Researcher: The target is a putative competence damage-inducible protein from an unclassified Halobacillus: MKQLLESRNYTIGSAESFTGGMFMENLVALPGASAVCEGGIVSYTPAAKEQVLQVPSFIIKEFGTISHECAEVMALNAQAILRTDIGISFTGVAGPEESEGKAPGTVYIGLQIGERKPEVHELYFHGAREQVRHRAVKKGFELLFQRLK

The starting antibody Fv, numbered sequentially along each chain, is: VH: DVQLQESGPSLVKPSQTLSLTCSVTGDSIDDYYWSWIRKFPGNRLEYMGYVFDEEDFNYNPSLKSRISITRDTSKNQYYLDLNSVTTEDTATYYCANGYLSYWGQGTLVTVSA VL: DIVLTQSPATLSVTPGNSVSLSCRASQSYEIYFHWYQQKSHESPRLLIKYVDFLESGIPSRFRGRGRGTRFRLSINSVETEDFGMYFCQQMFLFRATFGGGTKLEIK

The two are predicted to dock like this:
């Protein structure tokens, strides 16, 4: 992934909720990550999404934090705030409890590349809390690879 | 380098439909948002709307149902249709990308009997 | 829905002096606030995006700032090429609104 971003001269920023920084951890684990990685924002609570990611309150009130609309705005705002070519977002329910009427394993990944149409991928992952978080992050990297190759 | 060029009539009669074309060169229009903006004689700018595809588009409420923005990816063009024009629609019309970071040259359209 | 109110409508300044233009939003999506310049017979040009980030090729004498619903564009030591129209603009999910504009003219 790092090499592909470098070859395109792209920078990336992230907005994470239930993944707790795991996407960014995997990205920066490789030497020289500063060439492609600007940073990440972990907005675990609805208040953090509003205060730090500047997700409008009406998005959260009308659609919730585990939604297409929230994932989209999280990715767009990560790109804007971090001033990167790419913004990627993760929101969902890792479990074991449901949240906002969504079952554990419900995940939304937002992806904004340059000026393209924002994408949101609604996904369902089986497994315990840690497996859901890991699988979501892995899927995020797969989506990026597919779009940048 | 992406470039945008507006084309269409410079004079339109009241009650007719104003139809403009934006030709895009240097990249494909398929995966991006595209917009129309106009500037009135008093130097006021008005955002008219955007198109991505048949399901993803939006128009300024002030233009209500008399505006349509469409695209043709095979020609790499997108279009503005403004119905039932009046003299108050006299303006310079610009095409631009969805983020409004680059613009065409603009085309003056006069609505006059 | 969103109204952007720019003031003043016209600002006269001698080259070399500094100026500040105001824009107020009826409702704010802070980070999607931008400034445009339009000179006679030219298309609008993006100057500042995301409140305070200068677009590539824009001189450092331009500075944006703001928070909430109140935003300002400053030009330190105005040069003759700076005269023209200035517009604030707010965008959310590709839906944009422009302010009424401020004309910057030579005193």
């Amino acid at each position: 992934m790092k090499q592909l971003l470098e070859s395109r001269n792209y920078t990336i920023g992230s907005a994470e909720s239930f993944t707790g920084g795991m996407f960014m951890e995997n990205l920066v684990a490789l030497p020289g990550a500063s060439a492609v990685c600007e940073g990440g924002i972990v907005s675990y609570t609805p208040a953090a999404k509003e205060q730090v990611l500047q997700v409008p309150s009406f998005i959260i009130k009308e659609f919730g934090t585990i939604s297409h609309e929230c994932a989209e705005v999280m990715a767009l705002n990560a790109q804007a705030i971090l001033r990167t070519d790419i913004g990627i977002s993760f929101t969902g329910v890792a479990g074991p409890e449901e949240s906002e009427g969504k079952a554990p394993g419900t995940v939304y990944i937002g992806l904004q590349i340059g000026e393209r149409k924002p994408e949101v991928h609604e996904l369902y992952f089986h497994g315990a809390r840690e497996q859901v978080r890991h699988r979501a992050v892995k899927k995020g990297f797969e989506l990026l690879f597919q779009r940048l190759k | 380098d992406v470039q945008l060029q507006e084309s269409g009539p410079s004079l339109v009669k009241p009650s007719q439909t104003l139809s403009l074309t934006c030709s895009v060169t240097g990249d494909s229009i398929d995966d991006y948002y595209w917009s129309w903006i106009r500037k009135f004689p008093g130097n006021r700018l008005e955002y008219m709307g955007y198109v991505f595809d048949e399901e993803d588009f939006n128009y300024n409420p002030s233009l209500k149902s008399r505006i349509s923005i469409t695209r043709d990816t095979s020609k790499n063009q997108y279009y503005l249709d403004l119905n039932s024009v009046t003299t108050e629609d006299t303006a310079t019309y610009y095409c631009a990308n969805g983020y409004l970071s680059y613009w065409g040259q603009g085309t003056l359209v006069t609505v006059s009997a | 829905d969103i109204v952007l109110t720019q003031s003043p409508a016209t600002l006269s300044v001698t080259p070399g002096n500094s100026v500040s233009l105001s824009c107020r939003a009826s409702q704010s999506y802070e980070i999607y606030f931008h400034w445009y310049q339009q000179k006679s017979h030219e298309s609008p040009r993006l100057l500042i995006k995301y409140v305070d980030f200068l677009e590539s090729g824009i001189p450092s004498r331009f500075r944006g700032r703001g928070r909430g619903t109140r935003f300002r564009l400053s030009i330190n030591s105005v040069e003759t090429e700076d005269f023209g129209m200035y517009f604030c603009q707010q965008m959310f999910l590709f839906r944009a609104t422009f302010g009424g504009g401020t004309k910057l003219e030579i005193k």

Modeller: All structures and binding effects here are computed predictions, not measurements.

Researcher: Should I expect histidine in place of light-chain Tyr32, with leucine in place of light-chain Phe53, to boost binding?

Modeller: No, expect a decline. Tyr32 hydrogen-bonds to target Asn77 and the Leu76 backbone, and rests against Ala80. Histidine keeps the Asn77 bond but loses the backbone bond and Ala80. Leucine, like phenylalanine, lies against target Arg83. Heavy-chain Asp31 also loses its salt bridge to target Arg116, so the cause is uncertain.

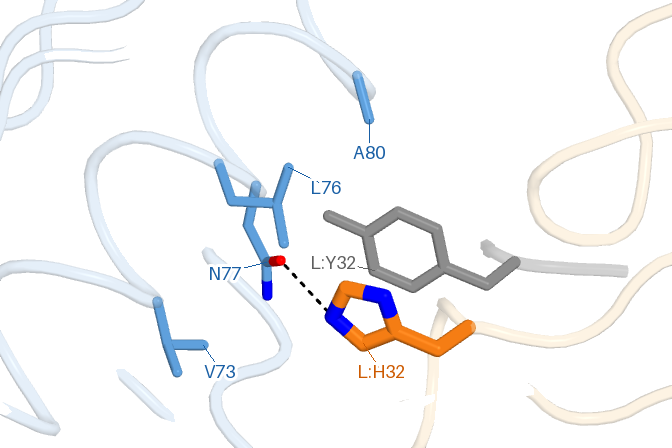
Histidine in place of light-chain Tyr32 near target Leu76, Asn77 and Ala80, with old side chains gray, new ones orange and target residues blue. Here and below, any dashes link polar atoms that lie close in one sampled model; the text counts only contacts that most of the models share.

Researcher: What would you anticipate from histidine in place of heavy-chain Tyr99 and asparagine in place of light-chain Tyr32?

Modeller: A predicted decline. Histidine still touches target Glu115, but asparagine makes no lasting contact. Losing tyrosine's hold on the target's Leu76–Ala80 helix may contribute.

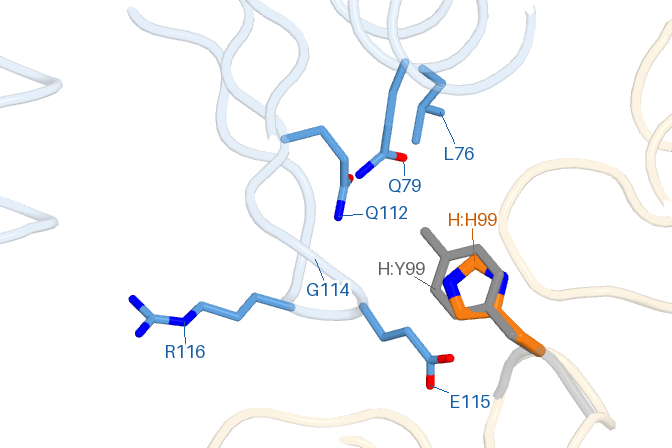
Histidine in place of heavy-chain Tyr99, near target Leu76, Gln112 and Glu115.

Researcher: Would light-chain histidine in place of Tyr32, glutamate in place of Phe53 and leucine in place of Met91 bind less well?

Modeller: No, better binding is anticipated, and this becomes the parent sequence. Glutamate keeps the packing against target Arg83 and adds a salt bridge, a plausible gain. His32 retains the bond to target Asn77, and light-chain Ile31 gains a backbone hydrogen bond to target Gln54. Neither residue at 91 makes steady contact, though an indirect effect is possible.

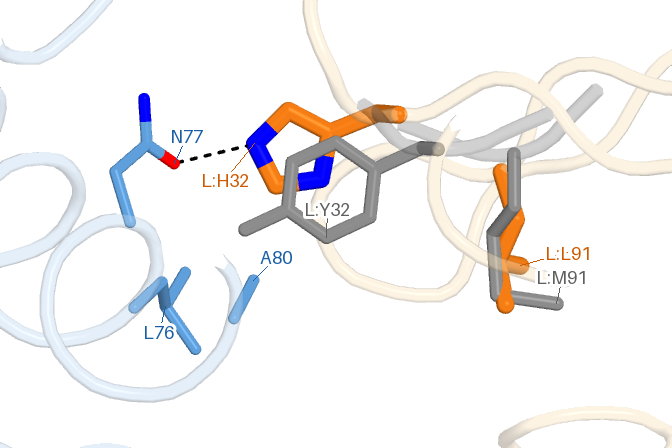
Light-chain histidine in place of Tyr32 and leucine in place of Met91, with target Leu76, Asn77 and Ala80.

Researcher: Does binding tighten or loosen with light-chain isoleucine in place of Tyr29, serine in place of Glu30 and glutamine in place of Asp52?

Modeller: It is predicted to loosen greatly. Serine still meets target Gln54, but isoleucine loses tyrosine's contact with target Phe58, and neutral glutamine gives up aspartate's salt bridge to target Arg83. Either loss could matter.

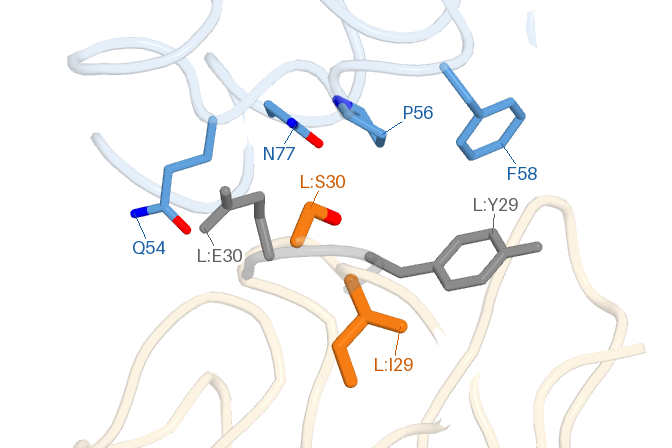
Light-chain serine in place of Glu30 and isoleucine in place of Tyr29, near target Gln54, Pro56 and Phe58.

Researcher: How would leucine in place of both light-chain Asp52 and Phe92 change engagement?

Modeller: It weakens predicted engagement. The Asp52 salt bridge to target Arg83 disappears again. Phe92 covers a hydrophobic target patch of Pro56, Phe58, Ile59 and Val73, whereas the smaller leucine reaches only Phe58.

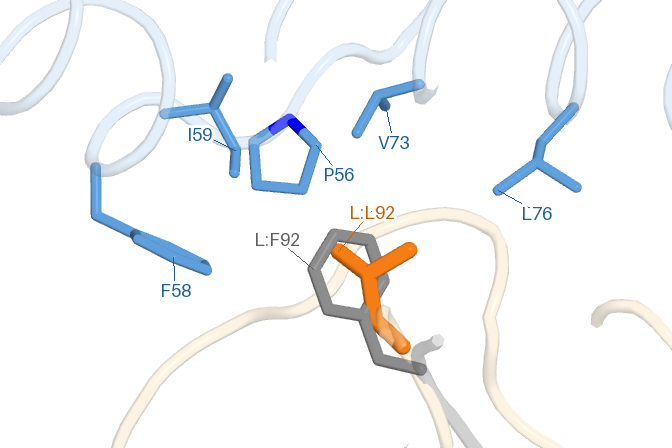
Leucine in place of light-chain Phe92, near target Pro56, Phe58, Ile59 and Val73.

Researcher: Is a variant with arginine in place of heavy-chain Ser101, valine in place of light-chain Ile31 and isoleucine in place of light-chain Phe92 tighter or looser?

Modeller: Looser, by prediction. Arginine forms a salt bridge with target Glu115, which serine only grazes in this parent sequence. However, valine loses Ile31's backbone bond to target Gln54 and its Ala80 contact, and isoleucine at 92 reaches only target Phe58. These losses may outweigh the new charge pair.

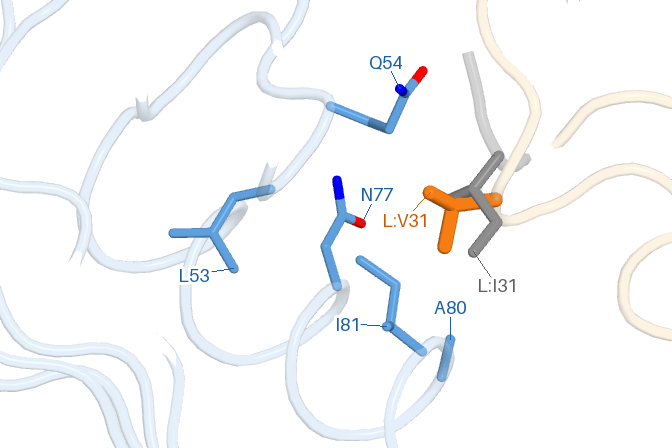
Valine in place of light-chain Ile31, near target Gln54, Asn77, Ala80 and Ile81.

Researcher: Should I expect a boost from serine in place of heavy-chain Asp31, and alanine in place of both heavy-chain Asn97 and light-chain Tyr50?

Modeller: No, expect little change, so the parent sequence stays. The alanines give up Asn97's hydrogen bond to target Glu115 and Tyr50's packing on target Ala80. The pose shifts, perhaps compensating: Ser31 hydrogen-bonds to target Arg116 and the Lys117 backbone, where aspartate made only slight contact, and heavy-chain Asp27 pairs with Arg116.

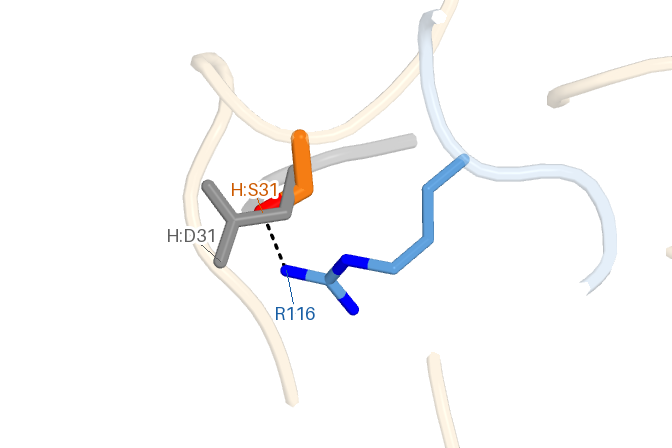
Serine in place of heavy-chain Asp31, beside target Arg116.

Researcher: What do you anticipate from heavy-chain arginine in place of Glu55 and phenylalanine in place of Tyr99?

Modeller: A predicted improvement, and both substitutions enter the parent sequence. Phenylalanine keeps tyrosine's contact with target Glu115 and adds Leu76, which may suit a ring without a hydroxyl. Heavy-chain Ser101 also regains a hydrogen bond to Glu115. Neither residue at 55 steadily touches the target, but the charge reversal could still contribute.

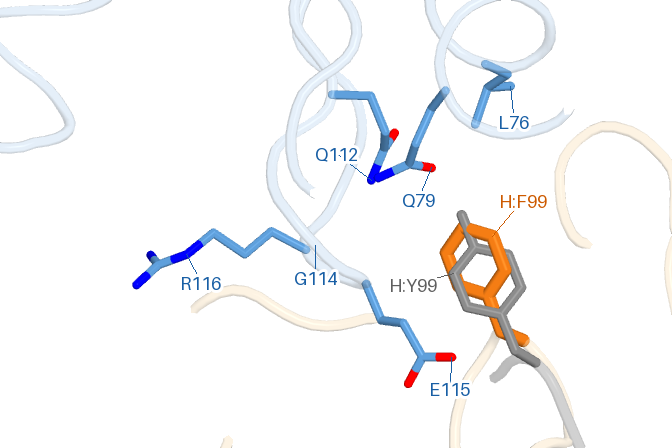
Phenylalanine in place of heavy-chain Tyr99, near target Leu76, Gln112 and Glu115.

Researcher: Would heavy-chain serine in place of Tyr32, with leucine in place of both Phe52 and Ser101, bind less well?

Modeller: Yes, far weaker binding is anticipated. In the parent sequence, Tyr32 lies against target Glu115 and Arg116, Phe52 against Lys117, and Ser101 bonds to Glu115. The variant has no reliable modelled pose, so I can only infer that removing two rings and a hydroxyl undermines the grip on this loop.

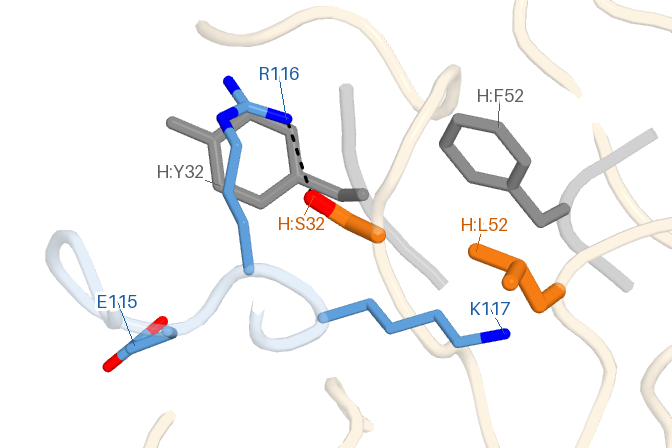
Heavy-chain serine in place of Tyr32 and leucine in place of Phe52, with target Glu115, Arg116 and Lys117.

Researcher: Does binding tighten or loosen with alanine in place of heavy-chain Tyr32, leucine in place of heavy-chain Tyr102 and tyrosine in place of light-chain Leu93?

Modeller: It is predicted to loosen sharply. Leu93 touches target Glu72; tyrosine hydrogen-bonds to it and reaches Ile59 and Val73. But alanine only skims the target loop that Tyr32 lies against, and Leu102 loses a faint contact with target Glu115. The missing ring at 32 is a likely contributor.

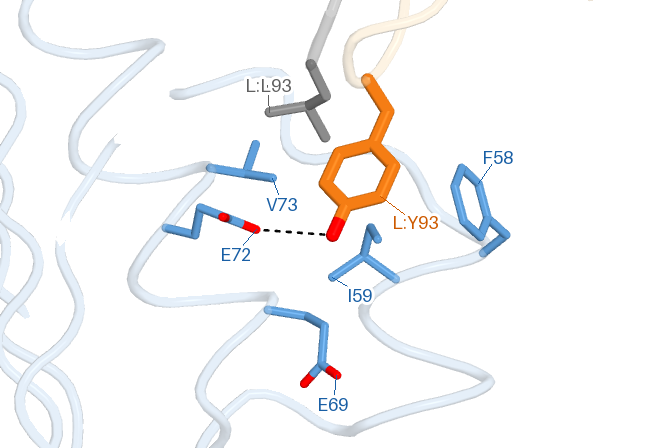
Tyrosine in place of light-chain Leu93 near target Ile59, Glu72 and Val73, with the old binder laid onto the new pose.

Researcher: How would glutamate in place of heavy-chain Arg55, glutamine in place of heavy-chain Phe99 and leucine in place of light-chain Glu53 change engagement?

Modeller: It greatly weakens predicted engagement. Position 55 remains out of contact. Polar glutamine keeps target Glu115 but loses phenylalanine's hydrophobic contact with Leu76. Leucine stays against target Arg83 without the salt bridge. The trial cannot separate these effects.

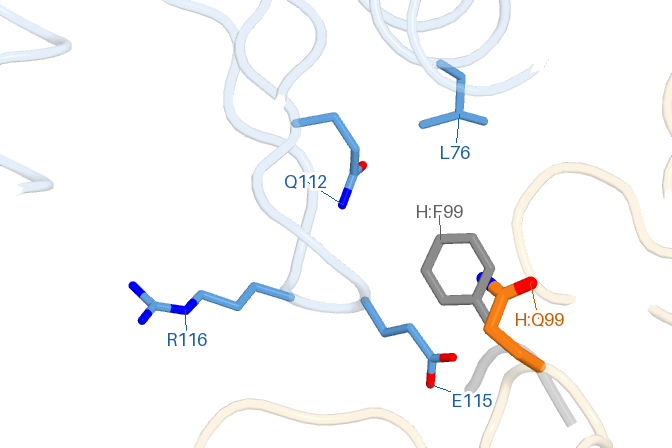
Glutamine in place of heavy-chain Phe99, near target Leu76 and Glu115.

Researcher: Is a variant with leucine in place of heavy-chain Phe99, alanine in place of light-chain Ser28 and phenylalanine in place of light-chain Leu93 tighter or looser?

Modeller: Much looser, as modelled. Leucine also misses target Leu76, suggesting that hydrophobicity alone is insufficient at 99. Alanine loses a marginal contact with target Pro56 and Phe58. Phe93 trades target Glu72 for Ile59 and Val73, while neighbouring light-chain Phe92 loses Ile59, so the rings may compete.

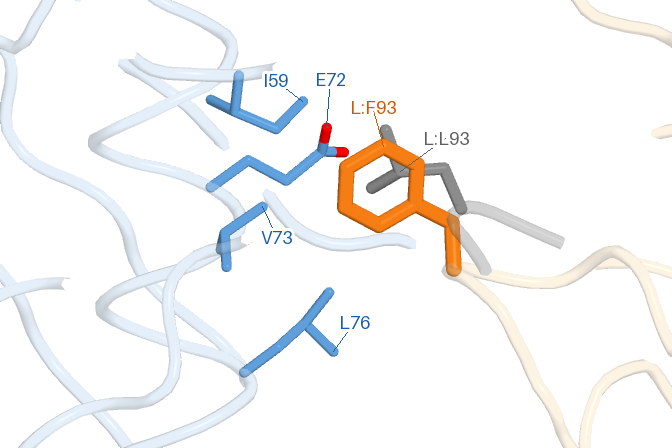
Phenylalanine in place of light-chain Leu93, near target Ile59, Glu72 and Val73.

Researcher: Should I expect a boost from arginine in place of heavy-chain Asp31, aspartate in place of heavy-chain Phe99 and glutamine in place of light-chain Glu53?

Modeller: No, expect a steep decline, probably through repulsion. Arg31 puts positive charge beside target Arg116, where aspartate forms a salt bridge. Asp99 puts negative charge beside target Glu115, where the ring packs. Gln53 exchanges the salt bridge to target Arg83 for a hydrogen bond to the Ala80 backbone.

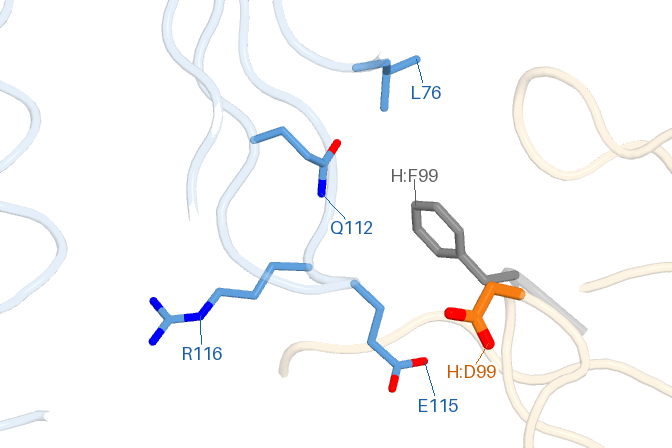
Aspartate in place of heavy-chain Phe99, near target Leu76, Glu115 and Arg116.

Researcher: What would you anticipate from light-chain asparagine in place of His32, leucine in place of Glu53 and methionine in place of Glu55?

Modeller: A predicted improvement, and all three are kept. Asparagine preserves the hydrogen bond to target Asn77. Leucine lies against target Arg83 without glutamate's salt bridge, and neither residue at 55 makes steady contact. Light-chain Glu30 gains a hydrogen bond to target Gln54, and heavy-chain Tyr33 reaches target Pro118. The substituted residues' own contacts don't explain the gain. Asn32 and Leu53 both appear in earlier, poorer variants, so context seems to matter.

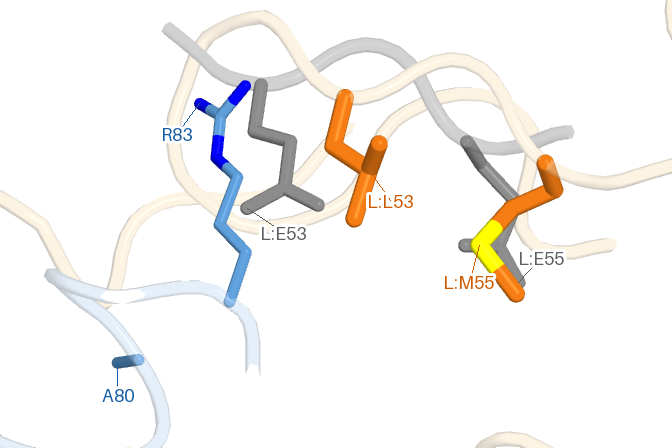
Light-chain leucine in place of Glu53 and methionine in place of Glu55, with target Ala80 and Arg83.

Researcher: Which design is best overall?

Modeller: That one, predicted to bind far better than the start, with a confidently modelled interface. It carries heavy-chain Arg55 and Phe99, and light-chain Asn32, Leu53, Met55 and Leu91: VH: DVQLQESGPSLVKPSQTLSLTCSVTGDSIDDYYWSWIRKFPGNRLEYMGYVFDERDFNYNPSLKSRISITRDTSKNQYYLDLNSVTTEDTATYYCANGFLSYWGQGTLVTVSA VL: DIVLTQSPATLSVTPGNSVSLSCRASQSYEINFHWYQQKSHESPRLLIKYVDLLMSGIPSRFRGRGRGTRFRLSINSVETEDFGMYFCQQLFLFRATFGGGTKLEIK

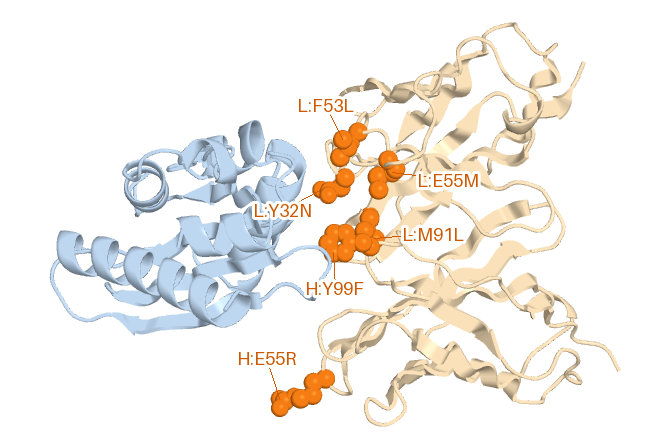
The final complex, with the target pale blue, the binder pale orange and side chains that differ from the start as orange spheres.

Researcher: What does this target want from a binder?

Modeller: Along the target's Glu115–Pro118 loop, the predictions favor aromatic rings at heavy-chain 32, 33, 52 and 99, preferably phenylalanine at 99. Heavy-chain Asp31 and Asp56 complement target Arg116 and Lys117, while heavy-chain Asn97 and Ser101 and light-chain Lys49 meet target Glu115.

In the light chain, they favor Tyr29 and Phe92 over the hydrophobic patch around target Phe58, Ile31 beside target Gln54, and a hydrogen-bonding side chain at 32 for target Asn77. Asp52 pairs with target Arg83, while position 53 can be acidic or hydrophobic.

They argue against like charges beside target Glu115 or Arg116, losing light-chain Asp52, shrinking the rings at heavy-chain 32 and 99 or light-chain 29 and 92, and adding a ring at light-chain 93. Every trial combines substitutions, so each single-position preference remains an inference.